# Substitutions in a nanobody directed at HypA

The starting design was a 119-residue nanobody (VHH) modelled against HypA, a bacterial hydrogenase maturation factor. All structures and binding outcomes described here were computed, and none was measured experimentally.

Target sequence: MHEMGIAQQLVTIALDAIPDDIENPRVEKMNLRIGKLAAVVAHSLSFCLEVITRNTPLEGAELIIDEVPVCLHCESCNHEWQTDTPAFGCPACKNGQVTMISGREIEISSIELADDQTIEK

Starting nanobody: EVQLVESGGGVVQPGGSLRLSCAASGFTISDRPMYWYRQAAGIERELIASIDNDGRANYVDSVKGRFTISRDNSENTMYLQMNSLRAEDTGLYYCATFYNKKKYFPIVWGQGTLVTVSS

Residues are numbered sequentially along each chain, without an antibody numbering scheme. The binder's CDR3 lay along a strand of the target, with K103, F105 and I107 forming backbone hydrogen bonds to target L113, I111 and S109, respectively. Binder K103 also formed salt bridges with target E112 and D115, while F98 and F105 covered nonpolar surface. Against a target helix, binder P33 met D16, and binder Y35 and L47 met I13. Elsewhere, N53 in CDR2 hydrogen-bonded to target D20, and framework R45 paired with target E107.

Each mutant was made from the best design so far, termed the incumbent, and judged against it.

## P106D

P106D improved predicted target engagement relative to the starting design. In this CDR3 position, proline and aspartate alike only grazed target S109 and S110. The changes lay elsewhere: binder F98 reached target I111, W109 met target E107, and the G42 backbone hydrogen-bonded to target R104, while N53 lost its bond to target D20. Removing the proline ring may have let the loop settle differently. The mutant became the incumbent.

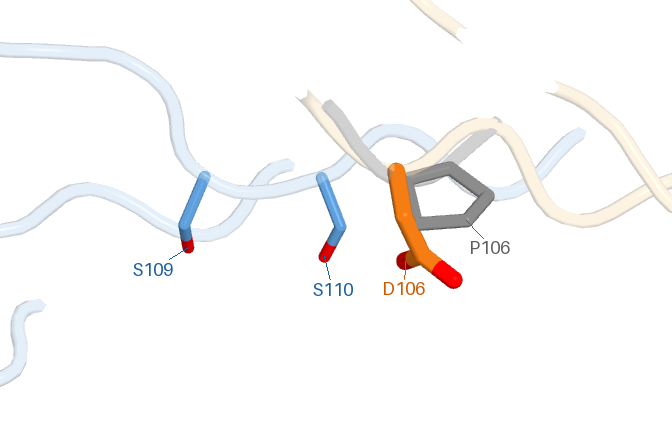
P106D beside target S109 and S110, with the old side chain gray, the new one orange and target residues blue. Dashes in these pictures mark polar contacts in a single prediction; the text follows the consensus of the predictions, so the two can differ.

## R32Y

The R32Y mutant was predicted to bind far less strongly than the incumbent and was discarded. In CDR1, arginine had sat near the like charge of target K121, whereas tyrosine found no steady contact. Binder F98 also lost target I111. Removing a repulsion would ordinarily help, and the contacts did not readily explain so large a decline.

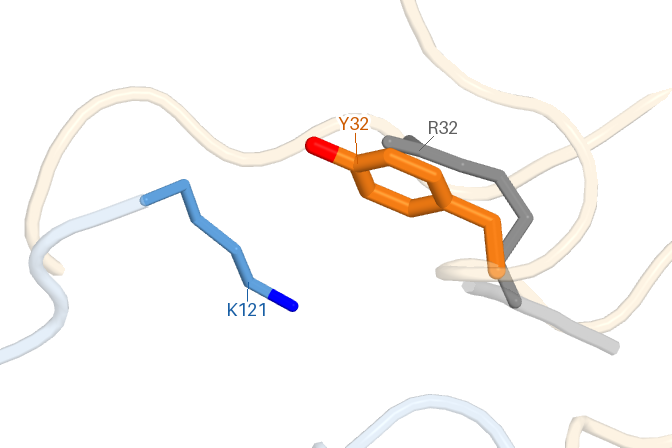
R32Y shown with target K121.

## D31L/P33S

The computed effect of D31L/P33S on binding was an improvement. Neither residue at CDR1 position 31 had a steady target contact. S33 lay against target D16, as proline had, and added a hydrogen bond to its backbone. Binder Y35 gained a bond to the backbone of target A17, and K102 formed a salt bridge with target E120. Serine can donate hydrogen bonds where proline cannot, but neither substitution was tested alone, so the gain belonged to the pair. Both were carried forward.

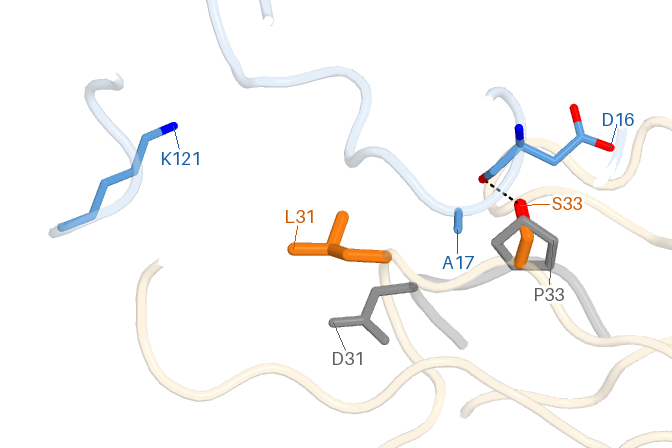
D31L/P33S with target D16, A17 and K121.

## S33H

The S33H mutant was expected to bind less tightly than the incumbent. Histidine still touched target D16 but lacked serine's bond to its backbone. Nearby, binder Y35 lost its packing against target I13 and its bonds to the I13 and A17 backbones. The larger ring probably disturbed the fit against the helix, and serine was retained.

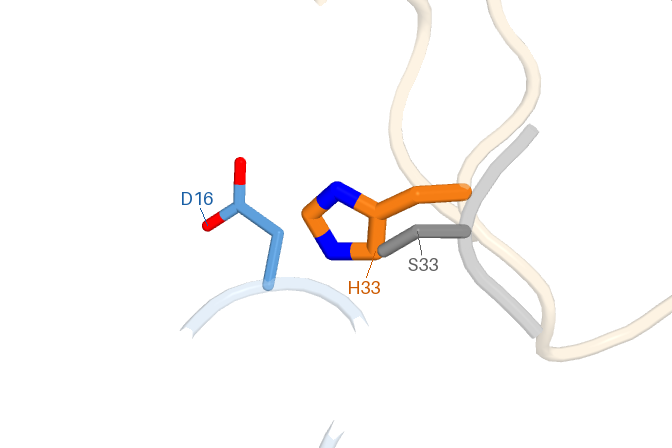
S33H beside target D16.

## N53H

N53H was predicted to leave binding about unchanged. The CDR2 asparagine now only brushed target D20, whereas histidine rested against it and formed a hydrogen bond. Binder K102, however, lost its salt bridge with target E120. The gain and loss may have offset one another, and the incumbent stood.

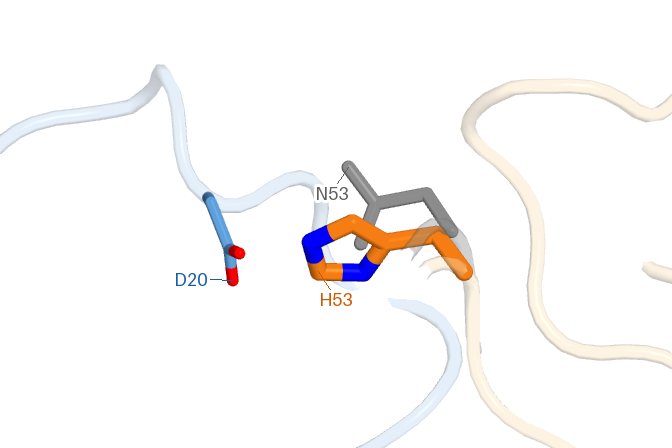
N53H beside target D20.

## S33E

With S33E, the binder's modelled grip on the target was far worse. No reliable bound arrangement emerged, so new contacts could not be assigned. A longer, negatively charged side chain next to target D16 plausibly brought both crowding and repulsion. Serine again remained.

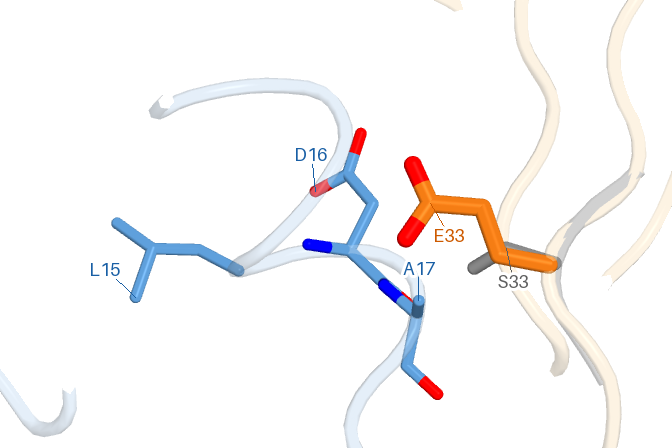
The S33E mutant laid onto the earlier design's pose, with target L15, D16 and A17.

## F105M

F105M reduced predicted engagement relative to the incumbent. Methionine preserved this CDR3 position's backbone bond to target I111 and its contacts with P19, I111 and L113, and it also reached A17 and I119. Touching more residues was evidently not enough. A flat, rigid ring may have suited this nonpolar patch better than a flexible chain, and phenylalanine was kept.

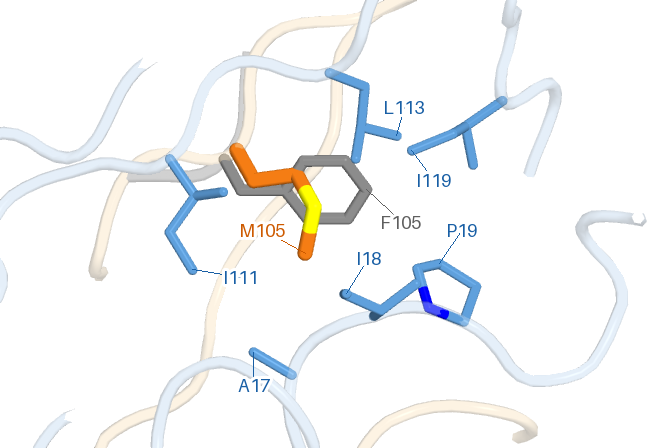
F105M among target A17, I18, P19, I111, L113 and I119.

## D106P

In the model, the D106P reversion seemed to bind less strongly than the incumbent. Contact with target S109 and S110 stayed marginal. Binder N53 regained its bond to target D20 and Y104 met target S110, but F98 lost target I111 and K102 lost target E120. This supported an indirect role for position 106, probably through loop geometry. Aspartate stayed.

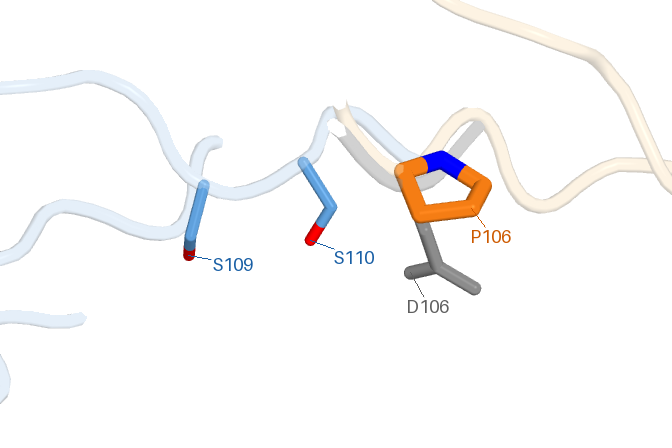
D106P beside target S109 and S110.

## S33R

Judged against the incumbent, S33R caused a large reduction in predicted binding and was rejected. Arginine formed a salt bridge with target D16 in place of serine's bond to that residue's backbone. As with histidine, binder Y35 lost its hold on target I13 and A17. Since larger side chains of either charge had fared badly, size appeared to matter more here than charge complementarity.

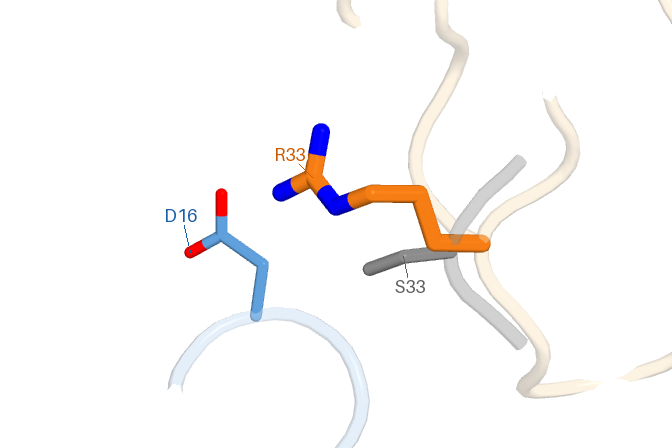
S33R beside target D16.

## K103F

The K103F mutant was expected to bind far less tightly than the incumbent and was set aside. It could not be placed on the target with confidence. The CDR3 lysine had bridged the carboxylates of target E112 and D115, and an uncharged ring presumably offered this acidic site no equivalent.

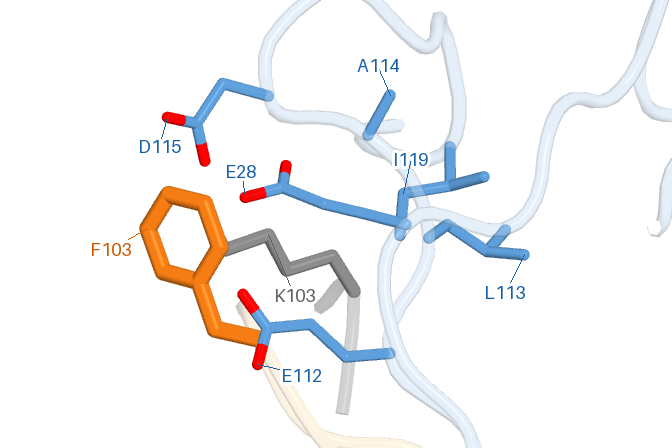
The K103F mutant laid onto the earlier design's pose, near target E28, E112, L113 and D115.

## K103Y

K103Y was predicted to make the nanobody a far poorer binder. Tyrosine kept the backbone bond to target L113 and lay against L113 and D115, but the salt bridges to E112 and D115 disappeared, as did that between binder K102 and target E120. A new hydrogen bond from binder Y104 to target S110 did not compensate. Backbone pairing thus seemed insufficient without the charge, and lysine was retained.

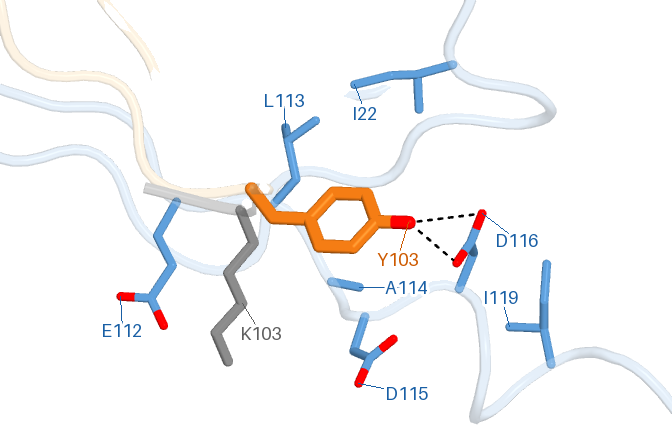
K103Y with target residues including E112, L113, A114 and D115.

## F105Q/D106P

With F105Q/D106P, the modelled binder gripped the target far worse than the incumbent. Glutamine held the backbone bond to target I111 and still touched P19 and I111, but lost L113. As in the earlier proline reversion, binder F98 lost target I111. The decline exceeded that of D106P alone, suggesting an added cost from a polar amide on nonpolar surface. Neither substitution was kept.

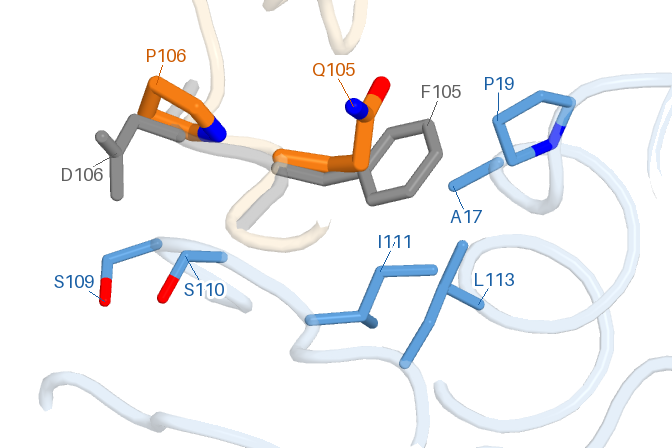
F105Q/D106P with target A17, P19, S109, S110, I111 and L113.

## F98W/F105G

F98W/F105G greatly reduced predicted engagement. Tryptophan retained the contacts of F98, added target D16 and S110, and hydrogen-bonded to the backbone of target I13. Glycine kept only the backbone bond to target I111, giving up the packing against P19, I111 and L113. Binder S33 and Y35 lost their bonds to the helix backbone, although Y35 gained one to target D16. Loss of the ring at 105 was a plausible cause, but this mutant could not separate the substitutions. The incumbent stood.

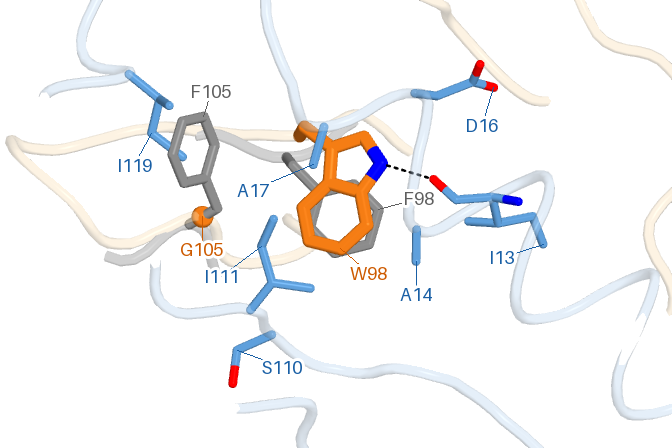
F98W/F105G with target residues including I13, D16, A17, S110 and I111.

## I107W

The I107W mutant was computed to bind far less strongly than the incumbent, and it yielded no trustworthy model of the complex. The CDR3 isoleucine had rested on target S109 and paired with its backbone. Beta-branched residues favor extended strands, and the bulky indole may have obstructed this pairing. Isoleucine remained.

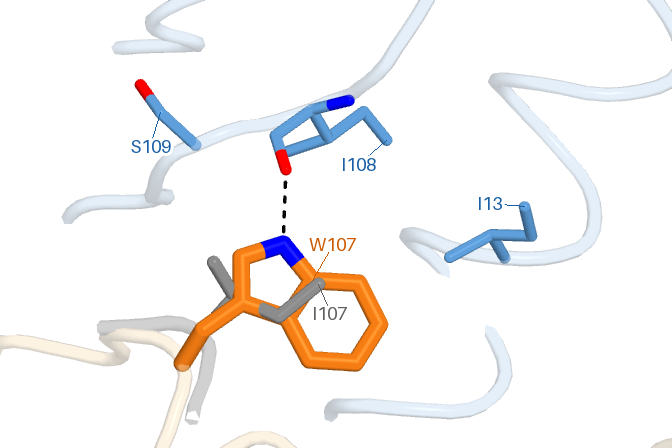
I107W with target I13, I108 and S109.

## K103L

The predicted effect of K103L on binding was a large reduction. The binder shifted on the target, so that leucine paired with the backbone of target I108 instead of L113 and touched A17, I119, E120 and K121. The salt bridges to target E112 and D115 were gone. Together with the aromatic replacements, this suggested that lysine's charge helped hold CDR3 in register, and lysine was kept.

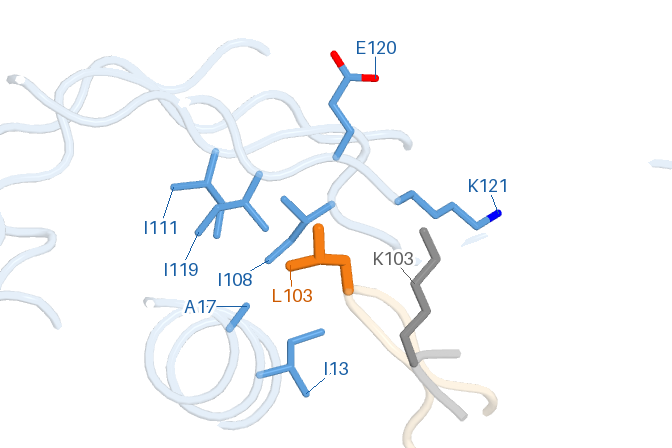
K103L with the old binder laid onto the new pose, near target A17, I108, I119, E120 and K121.

## F105Q

The F105Q mutant was expected to bind far less tightly than the incumbent and was discarded. Unlike F105Q/D106P, it gave no dependable placement from which to read contacts. Glutamine was therefore damaging without the proline, consistent with a preference for hydrophobic cover over target P19, I111 and L113.

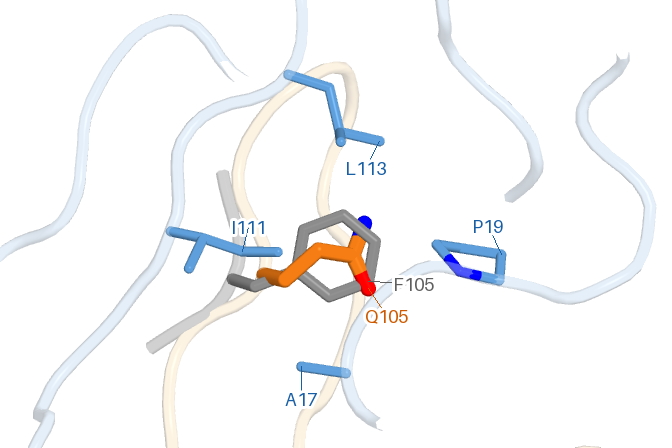
F105Q with target A17, P19, I111 and L113.

## F98W

F98W was predicted to make the nanobody a better binder than the incumbent. Tryptophan preserved the contacts with target I13, A17, I108 and I111, extended to S110, and hydrogen-bonded to the I13 backbone. Its broader ring and indole NH probably suited a nonpolar site with an accessible carbonyl. Binder F105 also reached target A17. S33 and Y35 again lost their bonds to the helix backbone, with Y35 bonding to target D16 instead. The substitution was kept, and its success alone implicated glycine in the decline of F98W/F105G.

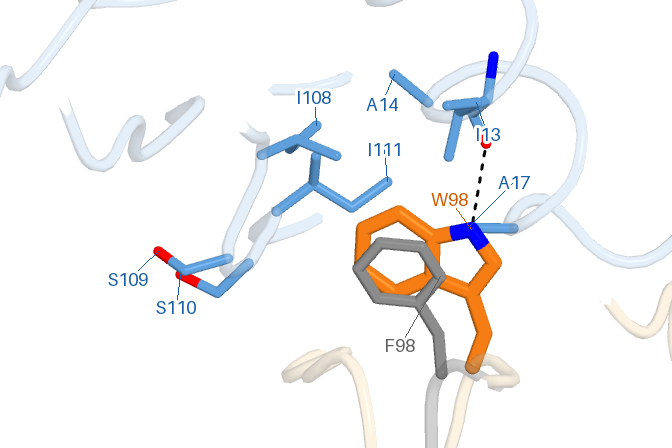
F98W among target I13, A14, A17, I108, S109, S110 and I111.

## The resulting design and the preferences of HypA

The best design overall carried D31L/P33S/F98W/P106D. It was predicted to bind far better than the starting nanobody, and its interface was modelled with confidence.

Final nanobody: EVQLVESGGGVVQPGGSLRLSCAASGFTISLRSMYWYRQAAGIERELIASIDNDGRANYVDSVKGRFTISRDNSENTMYLQMNSLRAEDTGLYYCATWYNKKKYFDIVWGQGTLVTVSS

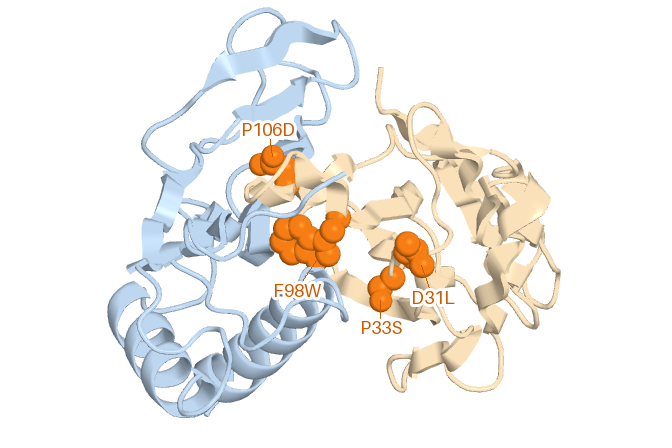
The whole final complex, with the target pale blue, the binder pale orange and side chains that differ from the start as orange spheres.

The predictions favored a binder whose CDR3 paired with the target strand through positions 103, 105 and 107. Position 103 called for a positive charge facing target E112 and D115, since every uncharged replacement for lysine fared far worse. At 105, phenylalanine was preferred to methionine and strongly preferred to glutamine or, by inference, glycine. At 107, isoleucine was much better than bulky tryptophan, whereas at 98 tryptophan was the better choice, spanning target helix and strand while donating a hydrogen bond.

Around this core, the models favored aspartate over proline at binder position 106 and a small residue at 33, where histidine, glutamate and arginine were all best avoided. They also favored keeping R32 over tyrosine, for reasons that remained unclear. An added salt bridge or hydrogen bond did not ensure better predicted binding when neighboring interactions were lost in exchange.